Nanobody substitutions against immunity protein Imm1

The target is immunity protein Imm1 from Micromonosporaceae, possibly a single domain of it.

Target sequence: MTEIVWGGGAGESAFVTAASVRSVLVELDRSAVAFPFIAEVVIENGDSLGIALGRVKSVLNFVSASKKPPYLASEGRSPAAGDGVVRFDYFGSATEFPSWQEIPMSDAMDAVCNFVATGVRPDSVAWTEV

Starting nanobody, 120 residues: DVQLVESGGGLVQPGGSLRLSCAASGFTLSDAVSGWFRQAPGKEREFIGSITRRSGTVFYAVSEKGRFTISRDNSKNTLYLQMNSLRPEDTAVYYCAANVKRGDRRTYYWGQGTLVTVSS

The two are predicted to dock like this:
């Protein structure tokens, strides 16, 4: 079974499937408008895909079950294009991401749906080691 | 020992209602994510919905049309599925499941299932 996890401290989680994860993400995204946060989708083998919610654009991060490098982040545009930051709450910690990592929210949600359906890091997103 | 036991299944006419129970023992249900699934003969197990650990927020399958309601009674350590306007296609074995902490990791547990038959 796949879970989506969010919140700080004790946190919240729910079961999701390939068919249900989009509607859960949409609901969480709406709730995140007042205070943007990262949710993590964890599949059965322990691989995880973090998705930033509550803004027009998102950031994805991928961590394998081993928790070892490489750690991967979405690449929305060239790192050389700028050095602005975007902030999201990451399980109670205000966390900054380079703005070049931002991708459209629709692309981020599609990637999460693909990840849940296939169990494989989605290739629809350009990835950079971080 | 962790155990989930479904009950309340049976024969019901189309348009009828039925309430299923899932009694949890060996863990506190509000410390786990839990949910309901069903499996019709010859089909894959189908997700119905999930209830969150702390807040008790429920997320239903996209195909769910508002006829089913999931709830939890923490004082009885029991998860419920209220099914209304039942149809013959709701005939299935209904299962509850939970992701339970055992030591430093979580393990998925399933009940044995309870049969619901919707027939004239």
């Amino acid at each position: 079974m796949t879970e989506i996890v969010w919140g700080g401290g004790a946190g919240e989680s729910a079961f999701v499937t390939a068919a249900s994860v989009r509607s859960v993400l949409v609901e969480l995204d709406r709730s995140a408008v007042a205070f943007p946060f990262i949710a993590e989708v964890v599949i059965e083998n322990g691989d995880s895909l973090g998705i930033a919610l509550g803004r027009v654009k998102s950031v994805l991060n991928f961590v394998s079950a081993s928790k070892k490098p490489p750690y991967l982040a979405s690449e929305g545009r060239s790192p050389a294009a700028g050095d602005g930051v975007v902030r999201f709450d990451y399980f109670g910690s205000a966390t900054e991401f380079p703005s070049w990592q931002e991708i459209p929210m629709s692309d981020a949600m599609d990637a999460v749906c693909n990840f849940v359906a296939t169990g494989v890091r989605p290739d629809s997103v350009a990835w950079t080691e971080v | 020992d962790v155990q989930l036991v479904e009950s309340g299944g049976g024969l019901v006419q189309p348009g009828g209602s039925l309430r299923l129970s899932c009694a949890a023992s060996g863990f506190t249900l509000s410390d786990a994510v839990s949910g309901w699934f069903r499996q019709a003969p010859g089909k894959e197990r189908e997700f119905i919905g999930s209830i969150t650990r702390r807040s008790g927020t429920v997320f239903y399958a996209v195909s769910e049309k508002g006829r089913f309601t999931i709830s939890r009674d923490n004082s009885k350590n029991t998860l419920y599925l209220q099914m209304n306007s039942l149809r013959p296609e709701d005939t299935a074995v209904y299962y509850c499941a939970a992701n339970v902490k055992r030591g430093d990791r979580r393990t998925y547990y399933w009940g044995q299932g309870t049969l619901v038959t919707v027939s004239s």

Numbering is sequential along each chain, not by an antibody scheme. The target's site includes the terminal M1, strand residues E3, W6 and E12 to F15, loop residues A10 and G11, and a helix bearing V24 and E27.

Nothing here is measured; all structures and effects on binding are computed predictions. Each design is built on and compared with the current lead, initially the starting nanobody.

1. Problem: Is V33L expected to increase affinity for the target? Solution: No; a large decrease is expected. In CDR1, V33 rests against target E3, S13, A14 and F15. With leucine, the binder cannot be placed reliably, suggesting too little room for the longer side chain.

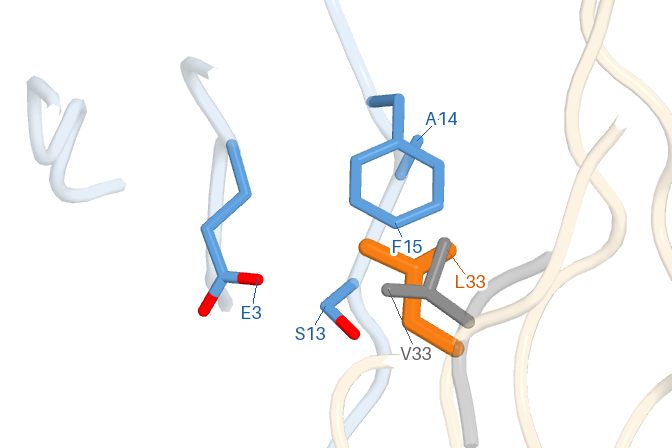
V33L beside target E3, S13, A14 and F15, with the old side chain gray, the new one orange and target residues blue. The close-ups each come from a single predicted structure, whose polar contacts are dashed; the description keeps to bonds found in a majority of the models.

2. Problem: Does V33L + S34W make a better or worse binder? Solution: A much worse one, by prediction. Binder S34 only grazes target F15, and this variant has no dependable bound model. Leucine alone already does badly, so tryptophan's effect is unclear.

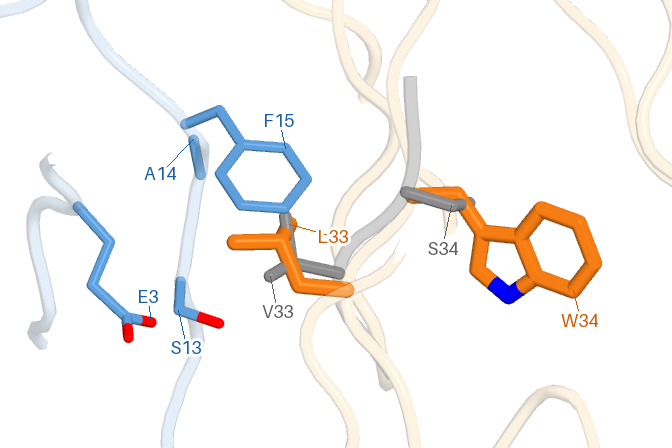
V33L + S34W with target E3, S13, A14 and F15.

3. Problem: Would R54F + F59G bind better or worse than the current lead? Solution: Far worse, as modelled. In CDR2, R54 contacts target A10 and E12, while F59 lies against target W6, A14, V24 and E27. No convincing complex emerges. Removing the ring at 59 plausibly costs packing, but neither substitution is isolated.

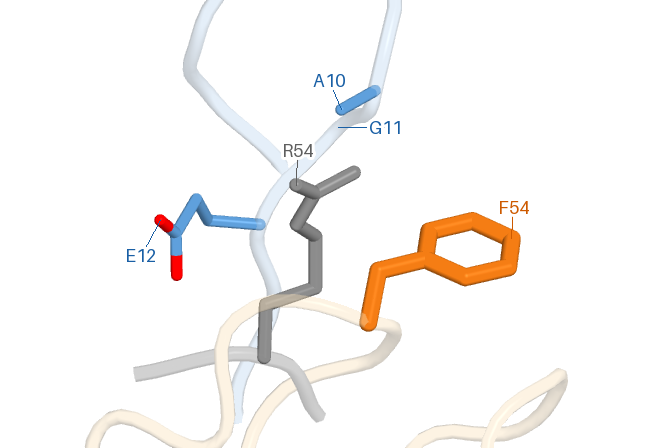
R54F with target A10, G11 and E12.

4. Problem: After G35F + R54H, does the nanobody bind more or less avidly? Solution: Much less avidly, the prediction suggests. G35 in CDR1 just brushes target F15, so a ring there might crowd the interface. The variant's placement is uncertain, however, and histidine could also contribute.

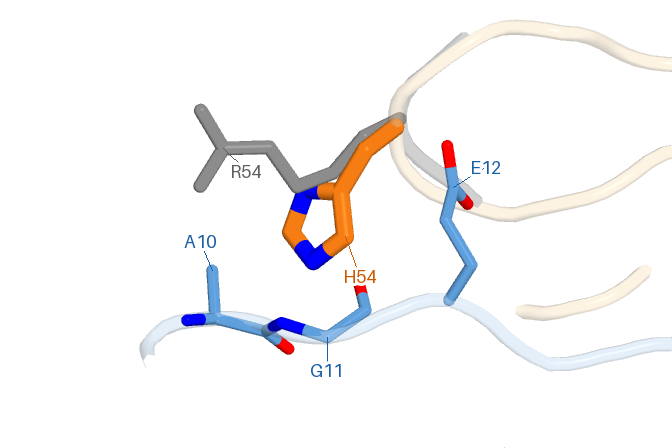
R54H, laid onto the earlier design's pose, with target A10, G11 and E12.

5. Problem: What is the call on Y108W: keep, cut or indifferent? Solution: Cut; predicted binding worsens sharply. Y108 in CDR3 touches target M1 and F15 and hydrogen-bonds to the M1 backbone. Tryptophan is bulkier and lacks the hydroxyl, but without a trustworthy bound structure the cause remains open.

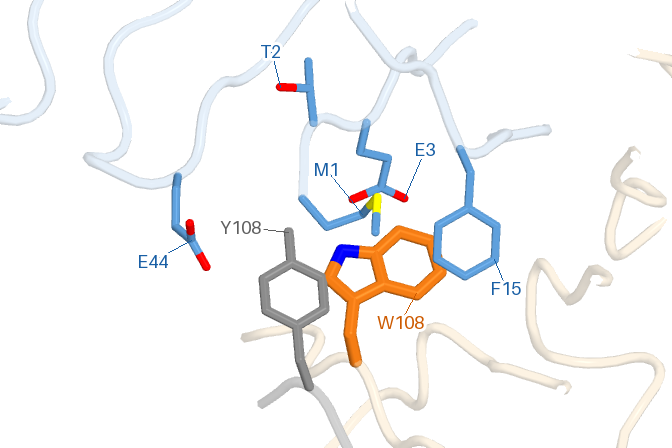
Y108W with target M1, E3, F15 and E44.

6. Problem: Would you keep V33S or drop it? Solution: Keep it; predicted binding improves. Where valine only packs, serine hydrogen-bonds to target E3 and S13 and the backbones of S13 and A14, while still touching A14 and F15. Binder R53 also gains a backbone hydrogen bond with target S13. A small hydroxyl apparently suits these polar strand groups. This design becomes the current lead.

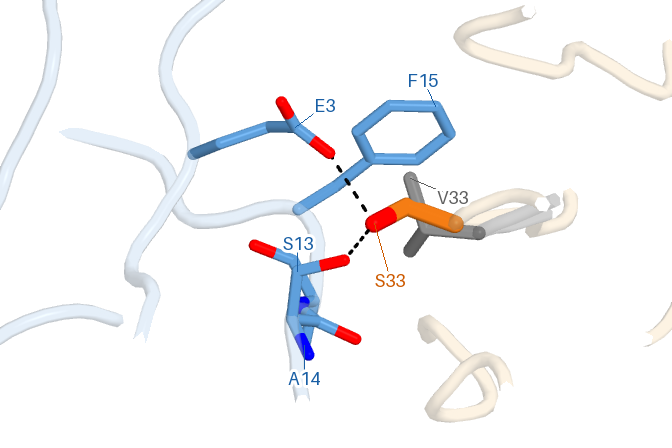
V33S with target E3, S13, A14 and F15.

7. Problem: Is F59I expected to increase affinity? Solution: No; a decrease is expected. Phenylalanine spans target W6, A14, V24 and E27, whereas isoleucine reaches only V24. Binder S33, T52 and R53 also lose contacts. The shorter, branched chain probably cannot bridge strand and helix as the ring does.

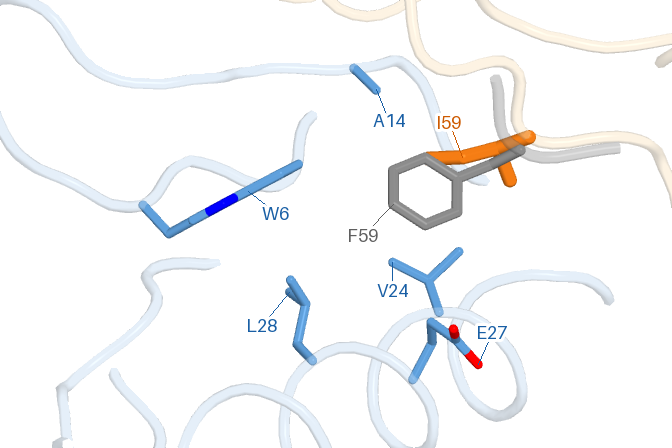
F59I with target W6, A14, V24 and E27.

8. Problem: Does S33P + N99I make a better or worse binder? Solution: A better one, by prediction. Proline gives up serine's hydrogen bonds but fits against target E3, S13 and A14. In CDR3, I99 loses asparagine's hydrogen bond to target E3, still touches E3 and F15, and adds M1. Binder A97 gains contact with target F15, while Y108 loses that contact and its hydrogen bond to M1. Nonpolar packing may outweigh the lost bonds, though neither substitution is tested alone. Both enter the current lead.

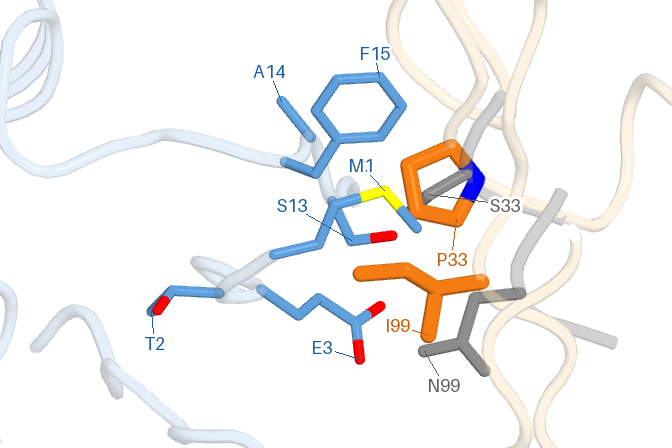
S33P + N99I with target M1, E3, S13, A14 and F15.

9. Problem: Would F59W + Y108W bind better or worse than the current lead? Solution: Far worse, as modelled. W59 retains phenylalanine's neighbors, now hydrogen-bonding to target E27, and W108 adds target F15 to M1 and E44. However, binder A97 and I99 lose touch with M1. The larger rings may disturb nearby packing, consistent with Y108W in design 5.

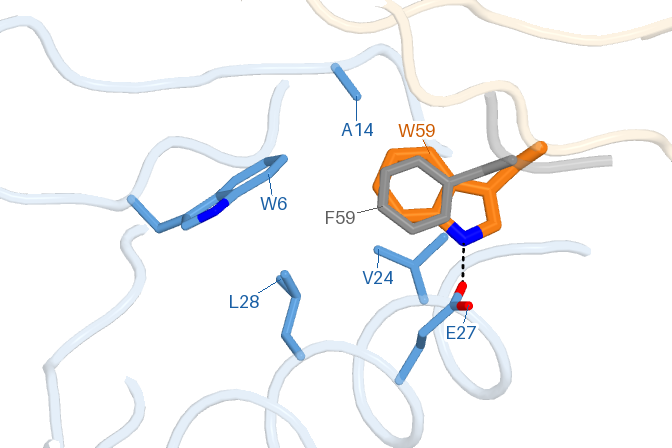
F59W with target W6, A14, V24 and E27.

10. Problem: After S55R, does the nanobody bind more or less avidly? Solution: Less avidly, the prediction suggests. S55 in CDR2 hydrogen-bonds to target E12 through both backbone and side chain. Arginine keeps the backbone bond and lies against E12 without forming a salt bridge. A well-placed hydroxyl seems more useful here than an opposite charge.

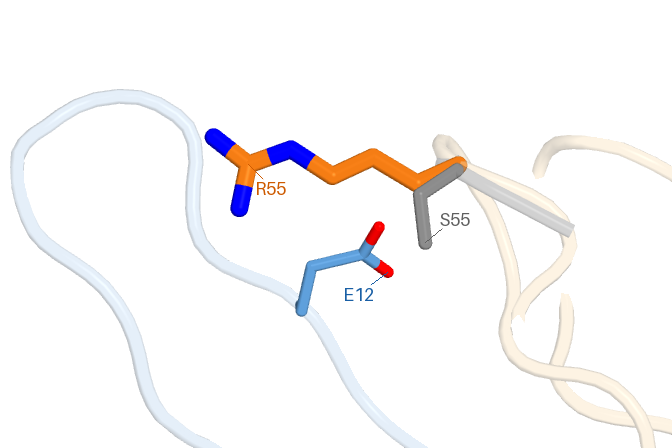
S55R with target E12.

11. Problem: What is the call on A98R: keep, cut or indifferent? Solution: Cut; computed binding worsens greatly. A98 in CDR3 scarcely reaches target M1 and F15, and arginine finds no lasting target partner. Binder K101 gains a salt bridge to target E3, but binder P33, T52 and R53 lose contacts. The long, charged chain may act indirectly by shifting the loops.

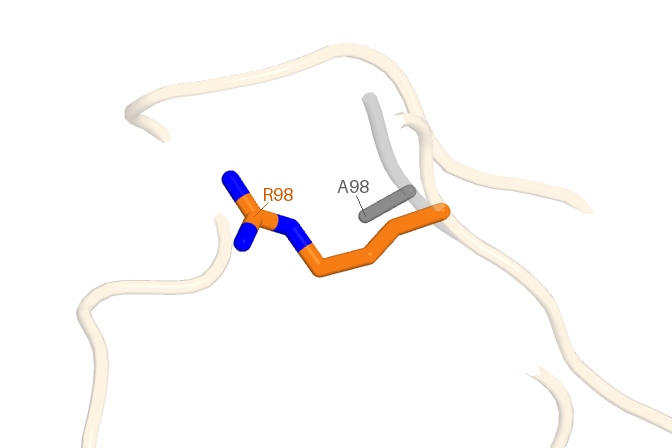
A98R, with no target residue near enough to draw.

12. Problem: Would you keep S34L + T52R or drop it? Solution: Drop it; predicted binding suffers. Binder position 34 remains marginal to the interface. In CDR2, R52 keeps target W6, exchanges S13 for E12 and forms a salt bridge with E27. Meanwhile, binder P33 and R53 lose contact with target S13 and E12, respectively. Those losses may outweigh the bridge, and either substitution could be responsible.

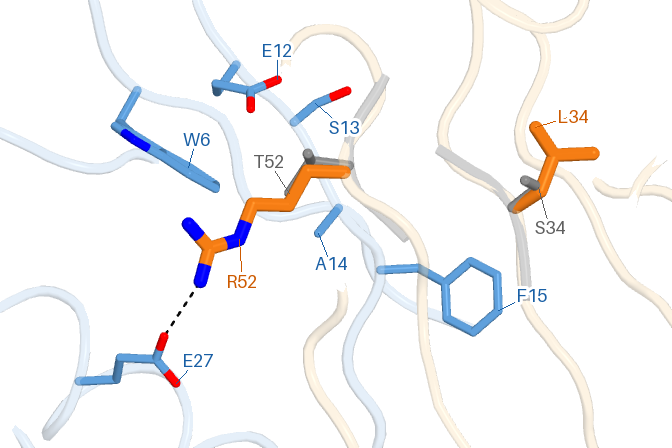
S34L + T52R with target W6, E12, S13, F15 and E27.

13. Problem: Is R54W + Y108K expected to increase affinity? Solution: No; a large decrease is expected. W54 trades a hydrogen bond to the target's A10 backbone for bonds with G11 and E12. K108 stays against target M1 and E44, adding a salt bridge to E44. Although binder R53 loses packing against E12, the contacts do not explain so large a drop.

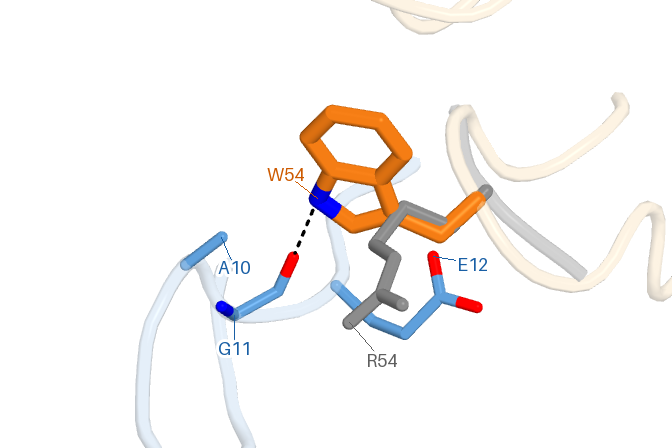
R54W with target A10, G11 and E12.

14. Problem: Does R106K make a better or worse binder? Solution: A worse one, by prediction. R106 in CDR3 forms a salt bridge with target E3 and leans against V42. Lysine preserves only the bridge, and binder P33 loses contact with E3. Arginine's reach and broad tip probably matter alongside its charge.

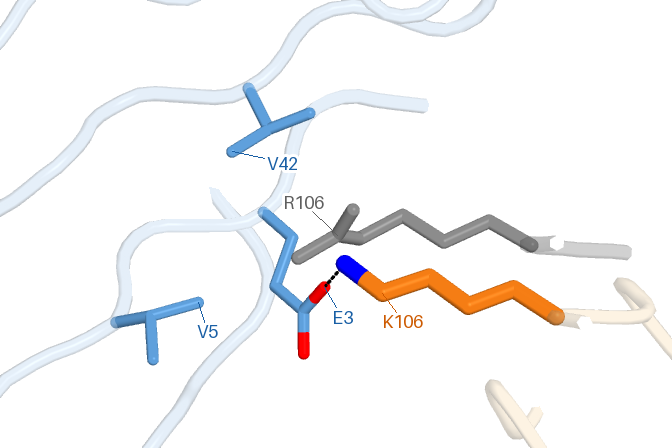
R106K with target E3, V5 and V42.

15. Problem: Would S55K + F59M bind better or worse than the current lead? Solution: Far worse, as modelled. Lysine loses serine's side-chain hydrogen bond to target E12. Methionine keeps target W6 and V24 but misses A14 and E27. Both losses may contribute, echoing designs 7 and 10.

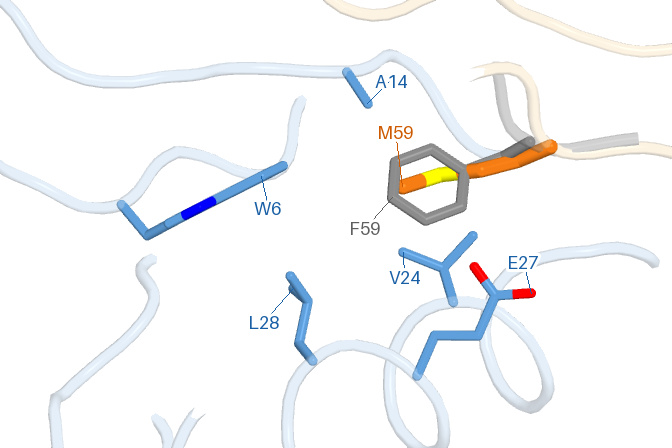
F59M with target W6, A14, V24 and E27.

16. Problem: After P33S + Y109H, does the nanobody bind more or less avidly? Solution: More avidly, the prediction suggests. Serine restores hydrogen bonds to target E3, S13 and the A14 backbone, now alongside binder I99. In CDR3, position 109 only skims target M1 with either side chain. Serine is the likelier contributor, though its effect is not isolated here. Both substitutions are kept.

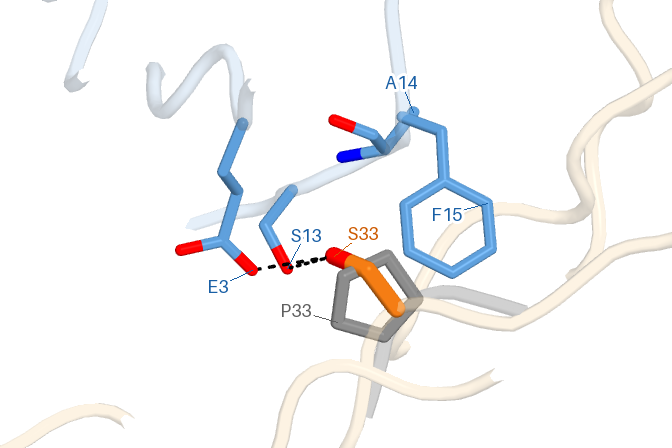
P33S with target E3, S13, A14 and F15.

Design 16 is the best overall, differing from the start by V33S + N99I + Y109H. It ranks far above the start, and its interface is predicted with confidence.

Final sequence: DVQLVESGGGLVQPGGSLRLSCAASGFTLSDASSGWFRQAPGKEREFIGSITRRSGTVFYAVSEKGRFTISRDNSKNTLYLQMNSLRPEDTAVYYCAAIVKRGDRRTYHWGQGTLVTVSS

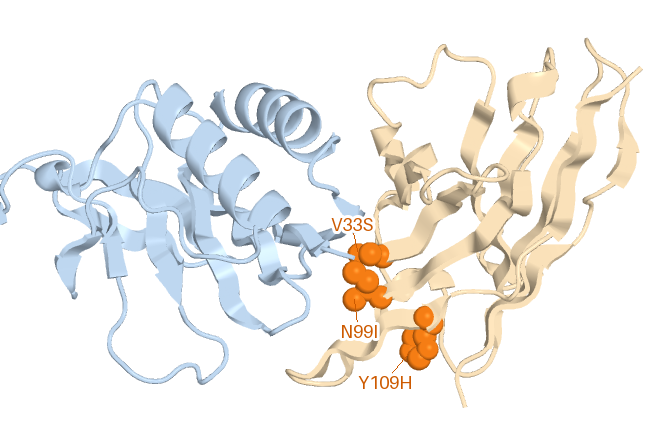
The final complex, with the target pale blue, the binder pale orange and side chains that differ from the start as orange spheres.

Against this target, the predictions favor a small hydrogen-bonding side chain at binder position 33, facing target E3, S13 and A14, and serine at 55, facing E12. They prefer phenylalanine at 59, between target W6 and the helix, and arginine at 106, reaching target E3 and V42. Largely nonpolar binder residues F37, A97, I99, Y108 and W110 cover the patch formed by target M1 and F15, while binder S50 and R53 hydrogen-bond to the target backbone.

The predictions disfavor leucine at 33, isoleucine at 59, long basic chains at 55, arginine at 98, lysine at 106 and tryptophan at 108. Substitutions at 34, 35, 52 and 54 appear only in lower-ranked pairs, so their individual costs are unknown. Overall, the models favor compact hydrogen bonds and close packing over added bulk or new salt bridges that come at the expense of neighboring contacts.